# Substitutions in an antibody Fv against Mll5951

The target is the Mll5951 protein from Alphaproteobacteria: MIETLESNHPSAYSLTMPFARKLILHVPVSDETLLDGFVEQCLNDGVSLVAVVGPGCARVEDIIDEIVVGDGSDETRFISTTSHPDEPFEDVLNMARAWEFERGDPVEEVRL

The starting Fv (heavy chain H:, light chain L:, each numbered sequentially; target residues take no prefix): VH: EVQLVQSGAEVKKPGASVKVSCKASGYSFSRAYIHWVRQAPGQGLEWIGGIYTKNGNTKYRQKFQGRVTMTADTSTSTVYMELSSLRSEDTAVYYCARRARSGSIRRFRRRYYVWGQGTLVTVSS VL: DVQVTQSPSSLSASVGDRVTITCRSSQSLLYNRLFYLLSWYLHKPGKAPQLLIYEGSNRKSGVPDRFSGSGSGTDFTLTISSLQPEDFATYYCMQYRNGPWTFGQGTKVEIK

Folding the sequences together gives this model.
């Protein structure tokens, strides 16, 4: 099981592979214009959880949720989101591992 | 905390246009869906349409198509709703609304909407 | 468009009465197998609609516990367990699962 992908300096391979079903997104993001494409890829890849960590994560979580829901007309669009401004990373990782619908699936870390 | 502050009351003649503003604060405006709803005196609430602030995409209820225009100004965190060819039945209080979320439920987000204070538009000859 | 129908259109009641208002949707309001996207609002002339209940049964913070929401699928109920003087108002249900949002016709609760 690959619990986290090593993507500190992402290669072309990591950008072309589907995301794992559970993600931890680190903030700050380098460019918020990337969030729209990130969310659409998550939806296409069947991502079910995006946990956002770091300072200002609640704002990024809110943006992600707005992109997921859109105008509300597409009932198939759904990703669970959480934000973790002050939690130790290990606690967030353990929460993601135990997430009830995808227990056993790997957790992937993402930096944009 | 999300807050929506609308422009003041307007009095218009039939055939004119009105432009109501809705300024958002306490939240990111760059990717927000802002909805507009109205209520005429003695009538129920009626959804007019909505706008996605990132790209300006809009969706309007069919009865308003062709008379309503919504725009967004991200530099001032403000959306506008303009209604043209006003009629007396357009007399109403106009509200903007935006999604908010309740506390931290780690697995299940709870969603509700925060409303502006309302803008009375009176159309009279 | 999703239609929502409220009943009754009006009722007369005394302080202390139990009041029940129903809302029926033309389509299921279930979202992602977990959430019923139906809200209840209280509206008084000259004021913005006040959110009472969201997601079918969740009371907004600050709303008195005499207000409760229940229901599932297409059938929803707002209950006021003991009517108070400030509760004489018009009540609306709103579905927000699909755009455009649609509102019930309203239920006017008047003093007997």
């Amino acid at each position: 099981m690959i619990e986290t992908l090593e993507s500190n300096h992402p290669s072309a391979y990591s950008l072309t592979m589907p995301f794992a079903r559970k993600l931890i997104l680190h903030v700050p993001v380098s460019d918020e214009t990337l969030l729209d494409g990130f969310v659409e890829q998550c939806l296409n890849d069947g991502v079910s959880l995006v946990a956002v960590v770091g300072p200002g994560c609640a704002r990024v979580e809110d943006i992600i949720d707005e992109i997921v829901v859109g105008d509300g007309s597409d009932e198939t669009r759904f990703i669970s989101t959480t934000s973790h401004p002050d939690e130790p990373f290990e606690d967030v990782l353990n929460m993601a591992r135990a997430w009830e619908f995808e227990r056993g699936d790997p957790v992937e870390e993402v930096r944009l | 905390e999300v807050q929506l502050v609308q422009s003041g009351a307007e009095v218009k003649k039939p055939g004119a246009s009105v432009k109501v503003s809705c300024k958002a604060s306490g939240y990111s405006f760059s990717r927000a869906y802002i909805h507009w709803v109205r209520q005429a005196p003695g009538q129920g609430l009626e959804w007019i349409g909505g706008i996605y602030t990132k790209n300006g995409n809009t969706k309007y209820r069919q009865k308003f198509q062709g008379r309503v225009t919504m725009t967004a100004d991200t530099s001032t965190s403000t959306v506008y709703m303009e209604l043209s060819s006003l009629r007396s039945e357009d007399t109403a209080v106009y509200y903007c609304a935006r999604r908010a979320r309740s506390g931290s439920i780690r697995r299940f987000r709870r969603r509700y909407y925060v409303w502006g204070q309302g803008t009375l538009v009176t159309v009279s000859s | 468009d999703v239609q929502v129908t409220q009943s009754p259109s009006s009722l007369s009641a005394s302080v202390g009465d139990r009041v029940t208002i129903t809302c029926r949707s033309s389509q299921s309001l279930l979202y992602n197998r977990l959430f019923y996207l139906l809200s209840w609002y209280l509206h008084k002339p000259g004021k913005a609609p006040q959110l009472l209940i969201y997601e079918g049964s969740n009371r907004k913070s600050g709303v008195p516990d005499r207000f409760s929401g229940s229901g599932s699928g297409t059938d929803f109920t707002l209950t006021i367990s003991s009517l108070q003087p400030e509760d004489f108002a018009t009540y609306y249900c709103m579905q927000y699962r699909n755009g455009p949002w649609t509102f019930g016709q309203g239920t006017k609760v008047e003093i007997k």

All structures here, and all effects on binding, are computed rather than measured.

## H:Y33F + L:N32M + L:R97Y

With these three substitutions, predicted affinity worsens sharply. In the starting design, H:Y33 rests against G70 and D71 and hydrogen-bonds through its backbone to E66, L:N32 touches F78, and L:R97 forms a salt bridge with E75. The variant cannot be placed reliably on the target. Losing the charge opposite E75 may contribute, but the three effects are inseparable. The starting design remains the baseline.

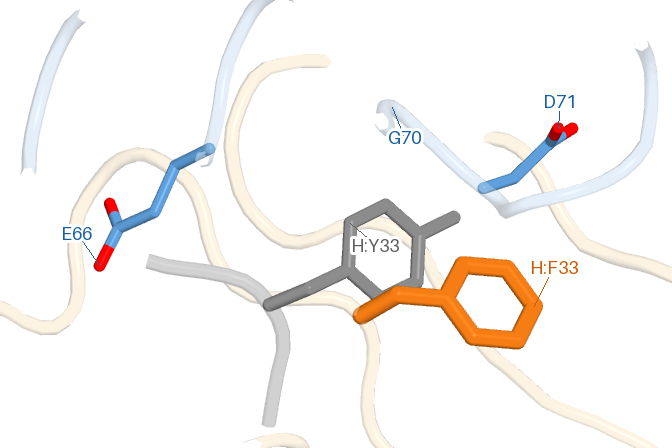
H:Y33F beside E66, G70 and D71, with the old side chain gray, the new one orange and target residues blue. Each close-up shows one of several predicted models, with close polar atoms joined by dashes; some don't hold up in repeat predictions, and the text doesn't count them.

## H:A32P + H:R107E + H:R111S

Adding this set is expected to make binding much weaker. In the baseline, H:A32 grazes E66, H:R107 has no persistent partner, and H:R111 pairs with D65. No dependable binding geometry emerges for the variant. A less positive CDR-H3 may suit this acidic surface poorly, or proline may distort CDR-H1.

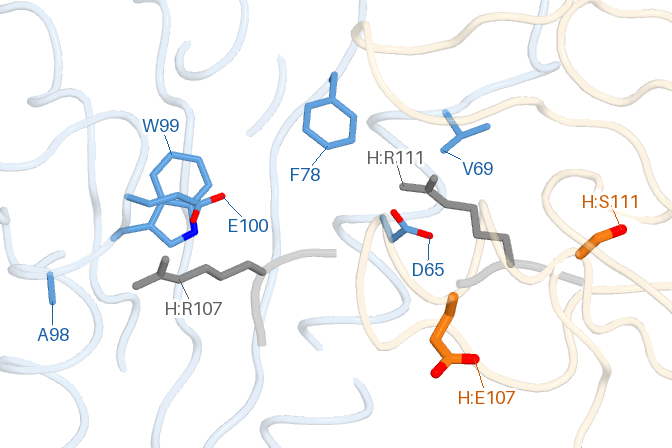
H:R111S and H:R107E laid onto the baseline pose, near D65, V69, W99 and E100.

## H:Y33M + L:N98K

Predicted binding strength for this variant is higher than for the baseline. H:M33 keeps only the tyrosine's contact with D71, while H:Y52 gains packing against G70 and D71. In CDR-L3, an asparagine that skims G72 and S73 becomes a lysine salt-bridged to E75. Elsewhere, H:F108 gains S80 and H:R31 loses some contact with E32, D36 and I63. Either the new ion pair or the repacking could explain the gain, and both substitutions enter the baseline.

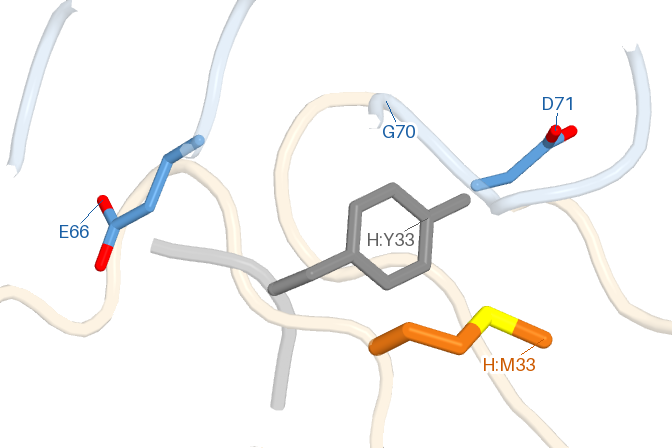
H:Y33M beside E66, G70 and D71.

## H:A32V

With H:A32V, predicted affinity is maintained. Neither alanine nor valine at this CDR-H1 position makes lasting contact with the target here, and new packing between H:R101 and E61 brings no evident benefit. The baseline keeps alanine.

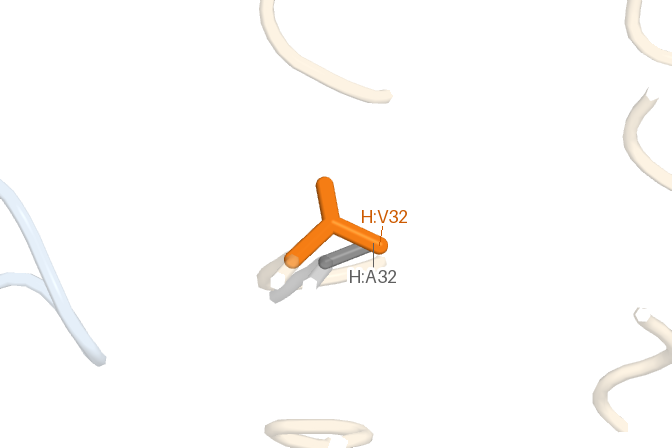
H:A32V, with no target residue close enough to be drawn.

## H:Y52R + L:F35I

Introducing this pair is predicted to weaken binding greatly. It removes two aromatic rings: H:Y52 from G70 and D71, and L:F35 from F78. The variant's placement is too uncertain to assign new contacts. Flat rings may fit these patches better than a flexible cation or a branched aliphatic group, though either substitution alone could be responsible. Neither is kept.

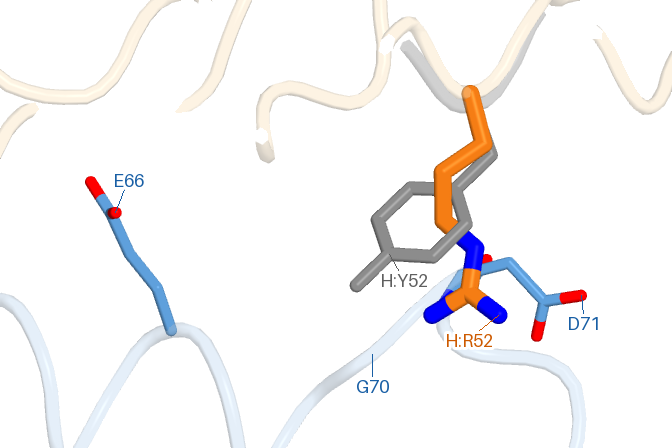
H:Y52R laid onto the baseline pose, near E66, G70 and D71.

## H:R98V + L:Y31F + L:F35Y

Modelled binding strength for this variant is far below the baseline's. Valine cannot reproduce the salt bridge from H:R98 to E66. L:Y31F removes the hydroxyl from a residue that hydrogen-bonds to the R77 backbone, and L:F35Y adds one to a ring lying against F78. Each is a plausible cost, but no reliable complex is available to distinguish them. The baseline stands.

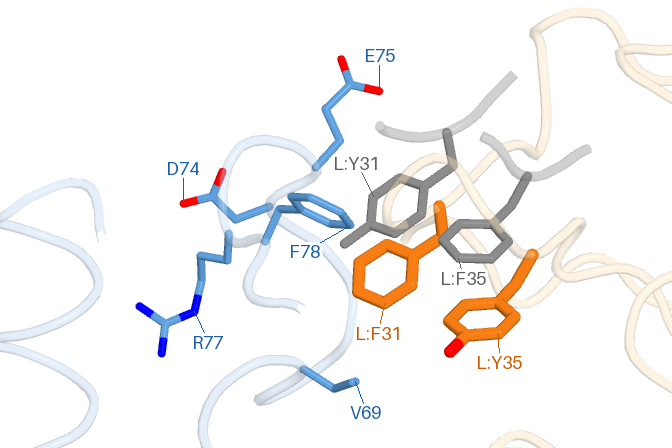
L:Y31F and L:F35Y near V69, E75, R77 and F78.

## H:A32V + L:Y96T + L:P100R

With these substitutions, predicted affinity improves. H:V32 now leans against E66, whereas the two CDR-L3 positions lack a stable target contact before and after. H:R31 regains I63, and H:K59 touches D71 and hydrogen-bonds to S73. In exchange, L:R33 leaves F101 and L:K98 loses its salt bridge to E75.

Since H:A32V alone is neutral, the light-chain substitutions probably contribute, perhaps by adjusting loop shape. All three are carried forward.

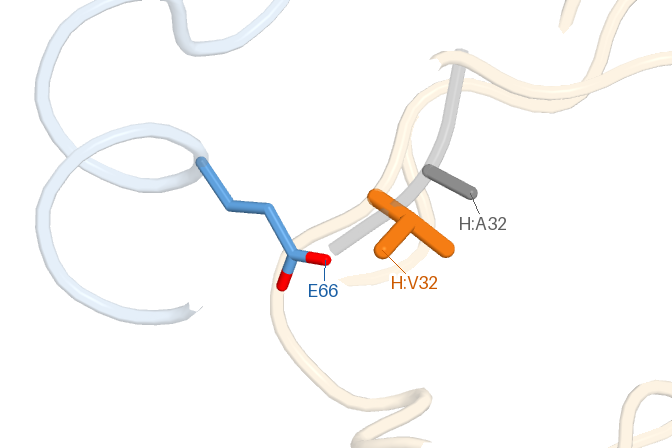
H:A32V beside E66.

## H:R101Y

Adding H:R101Y is expected to leave binding much the same. This CDR-H3 arginine forms a salt bridge with D62. Tyrosine instead lies against D65 and E66 and hydrogen-bonds to the latter, while H:R99 gains a hydrogen bond to the G70 backbone. The exchange appears roughly even, and arginine stays.

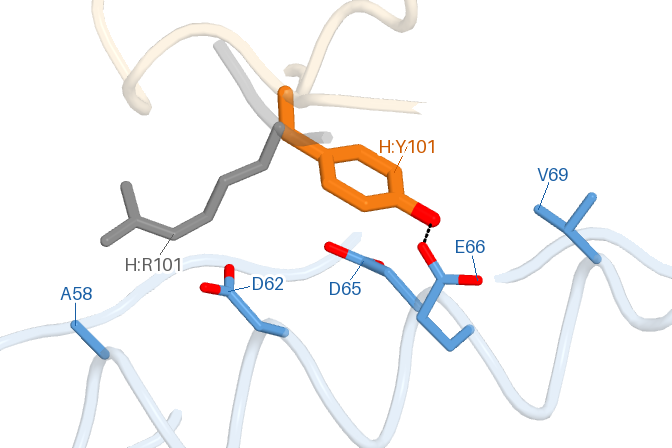
H:R101Y near D62, D65 and E66.

## H:R111L

Computed binding strength for the H:R111L variant is level with the baseline. Arginine pairs with D65 and touches V69, and leucine maintains neither contact. The salt bridge may be worth little overall, as often happens when charges must shed water to pair. The substitution is not adopted.

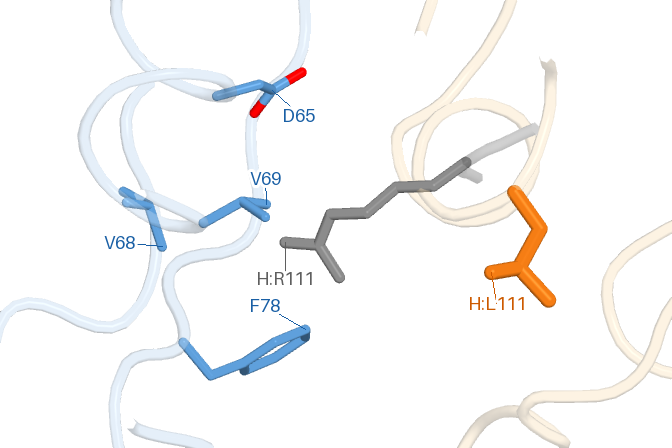
H:R111L near D65, V68, V69 and F78.

## H:R106K

With H:R106K, predicted affinity holds steady. Lysine preserves the charge in CDR-H3 but gives up the salt bridge to E87 and only brushes T82. H:Y27 also loses its packing against D62. The pairing with E87 therefore looks dispensable, although the baseline retains arginine.

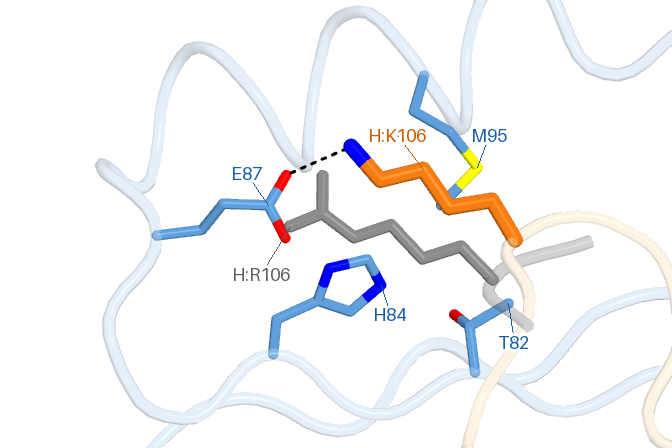
H:R106K near T82, H84, E87 and M95.

## H:R107I

Introducing H:R107I is predicted to make little difference to binding. Arginine lies against W99 and pairs with E100, whereas isoleucine scarcely reaches W99. This CDR-H3 ion pair also appears to contribute little, and the baseline is unchanged.

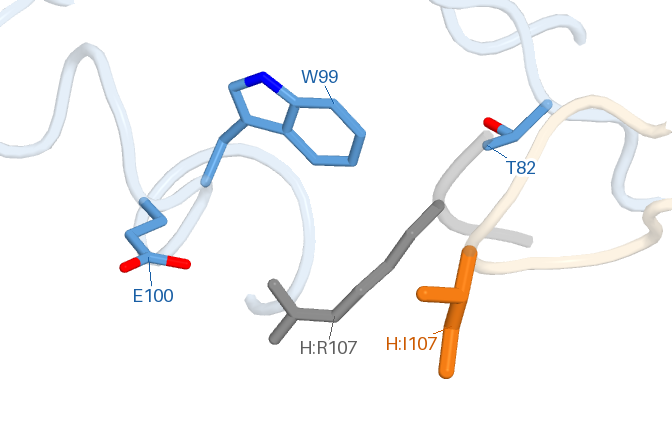
H:R107I near T82, W99 and E100.

## H:Y27F + H:R99E + L:L37T

Predicted binding strength for this variant is on a par with the baseline. All three positions disengage: H:Y27 from its hydrogen bond with D62, H:R99 from D65 and V69, and L:L37 from a marginal contact with E75.

The Fv also shifts, separating H:V32 from E66 and H:R101 from D62. New hydrogen bonds join H:S102 to D65, H:S104 to E61, and the backbones of H:G103 and T81. These may offset the losses, so the tolerance of a reversed charge could depend on the shift. The set is not retained.

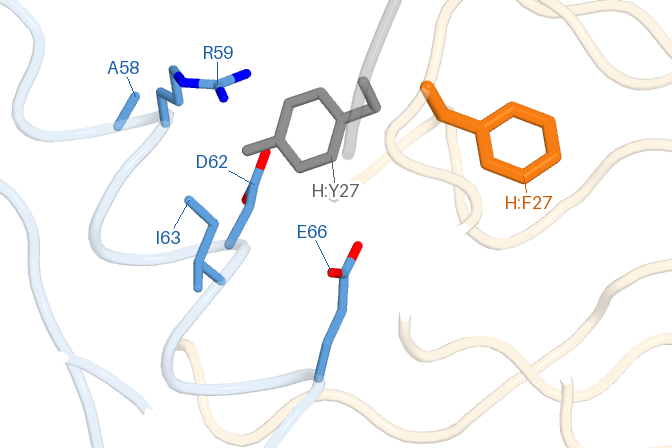
H:Y27F near R59, D62, I63 and E66.

## H:M33L

With H:M33L, predicted affinity worsens. Leucine still touches D71, as methionine does, but H:V32 loses E66 and H:K59 loses its packing against D71. The two side chains are similar in size and hydrophobicity, which points to shape: unbranched methionine may better accommodate the surrounding contacts. Methionine stays.

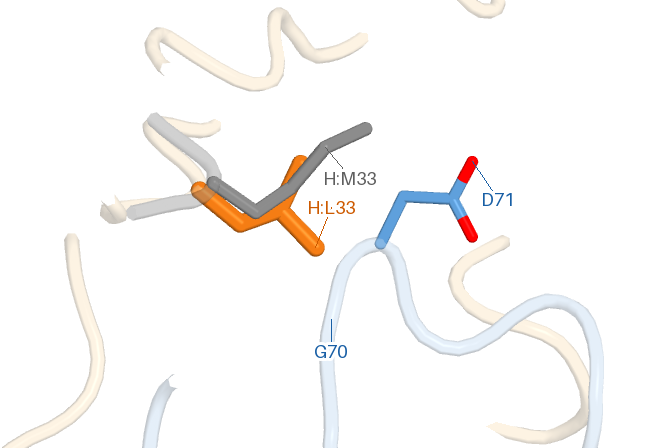
H:M33L beside G70 and D71.

## H:S28T + L:N32S + L:T96S

Adding these substitutions is expected to leave binding about the same. H:T28 turns serine's glancing contacts into packing against I63 and a hydrogen bond to E66, and H:R101 gains a salt bridge to E61. L:S32 touches F78 as asparagine does, while neither L:T96 nor L:S96 engages the target. The extra contacts yield no clear advantage, and none of the three is kept.

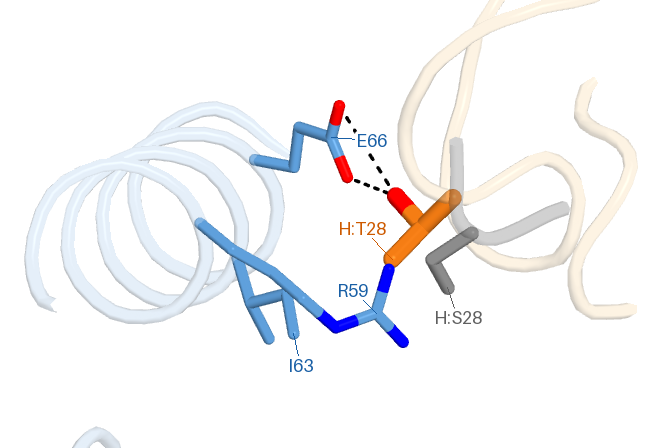
H:S28T near R59, I63 and E66.

## H:R101N + H:F108H

Modelled binding strength for this pair is level with the baseline. H:N101 loses the salt bridge to D62 and only skirts D62 and D65. H:H108 trades phenylalanine's packing against F78 and S80 for a hydrogen bond to S80 and contact with W99. The effects may cancel or may both be small. The baseline stands.

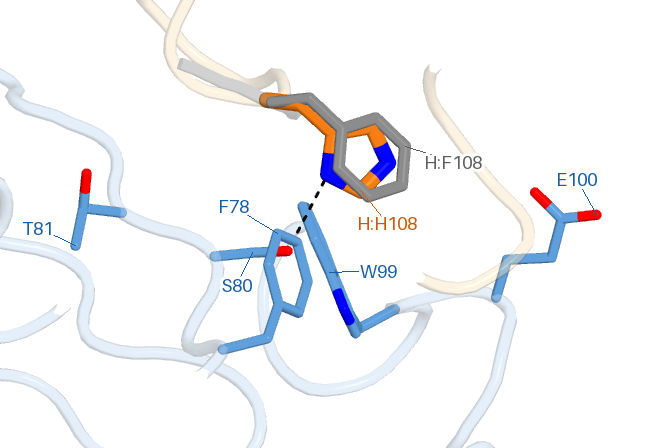
H:F108H near F78, S80 and W99.

## H:R31Y

With H:R31Y, predicted affinity improves. This CDR-H1 arginine lies across D36, I63 and I67, forming a salt bridge with D36 and a hydrogen bond to the E32 backbone. Tyrosine keeps the packing without either polar bond, and H:R111 loses its contact with V69.

The contacts alone do not explain the gain. A rigid ring may cover the two isoleucines better, at a lower desolvation cost than a charged group. H:Y31 enters the baseline.

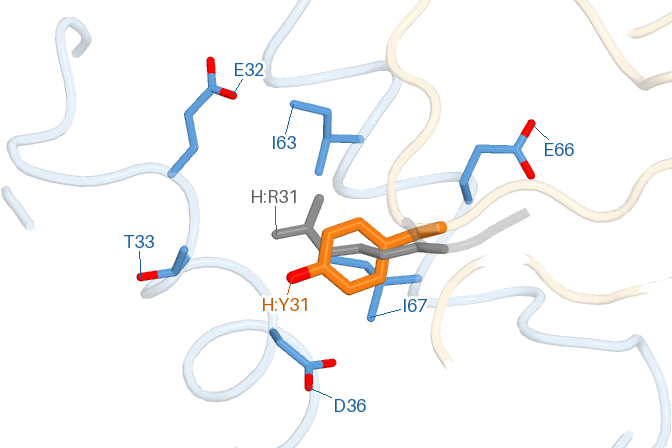
H:R31Y near E32, D36, I63 and I67.

## H:Y31R + L:N32S

Introducing this pair is predicted to make binding weaker. H:R31 restores the salt bridge to D36 and touches the same residues as tyrosine, while L:S32 preserves the contact with F78. The return to arginine is the likelier cause, since the opposite substitution helps on its own and L:N32S is tolerated in an earlier combination. Neither is adopted.

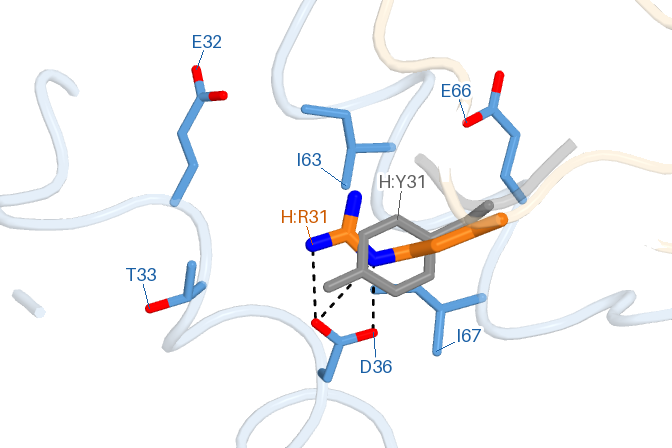
H:Y31R near E32, D36, I63 and I67.

## The resulting design

The best design carries H:R31Y + H:A32V + H:Y33M + L:Y96T + L:N98K + L:P100R, and its predicted binding is far better than that of the starting Fv.

Its sequence is: VH: EVQLVQSGAEVKKPGASVKVSCKASGYSFSYVMIHWVRQAPGQGLEWIGGIYTKNGNTKYRQKFQGRVTMTADTSTSTVYMELSSLRSEDTAVYYCARRARSGSIRRFRRRYYVWGQGTLVTVSS VL: DVQVTQSPSSLSASVGDRVTITCRSSQSLLYNRLFYLLSWYLHKPGKAPQLLIYEGSNRKSGVPDRFSGSGSGTDFTLTISSLQPEDFATYYCMQTRKGRWTFGQGTKVEIK

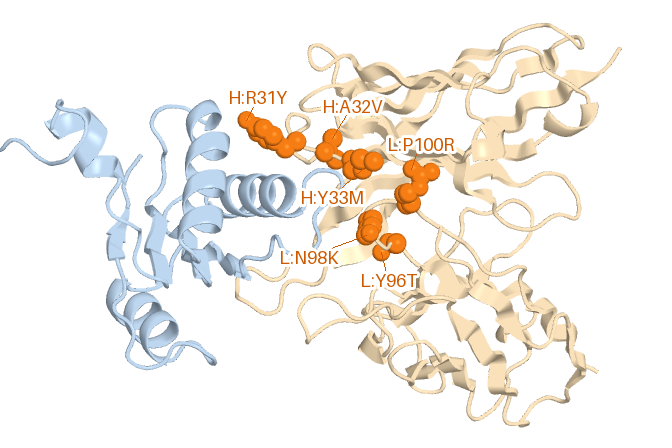
The whole final complex, with the target pale blue, the binder pale orange and side chains that differ from the start as orange spheres.

## What the target wants from a binder

The predictions favor well-fitted, uncharged side chains set among positive charges that face an acidic surface. The clearest preferences come from single substitutions in CDR-H1. H:Y31 is favored over arginine against D36, I63 and I67, even at the price of a salt bridge, and flexible H:M33 is favored over leucine beside D71.

Other aromatic residues appear to carry much of the remaining packing: H:Y52 against G70 and D71, and L:Y31 and L:F35 against F78, with L:Y31 also bonding to the R77 backbone. Among the charges, H:R98 pairs with E66 and L:R97 with E75. Every variant that alters one of these five residues suffers a large predicted loss, though always alongside other substitutions, so they are best preserved even if their individual worth is uncertain. L:K98, H:V32, L:T96 and L:R100 are likewise supported only as parts of combinations.

H:K54 adds an untested salt bridge to D36, and H:R109 does the same with E61 and D62. Other CDR-H3 charges are negotiable: H:R101, H:R106, H:R107 and H:R111 each accept a single replacement with little predicted effect.

The predictions argue against leucine in place of H:M33, arginine in place of H:Y31, and combining a CDR-H1 proline with a large loss of positive charge in CDR-H3. They also caution against judging a variant by its added salt bridges, since on this acidic target the fit of a side chain can matter more than its charge.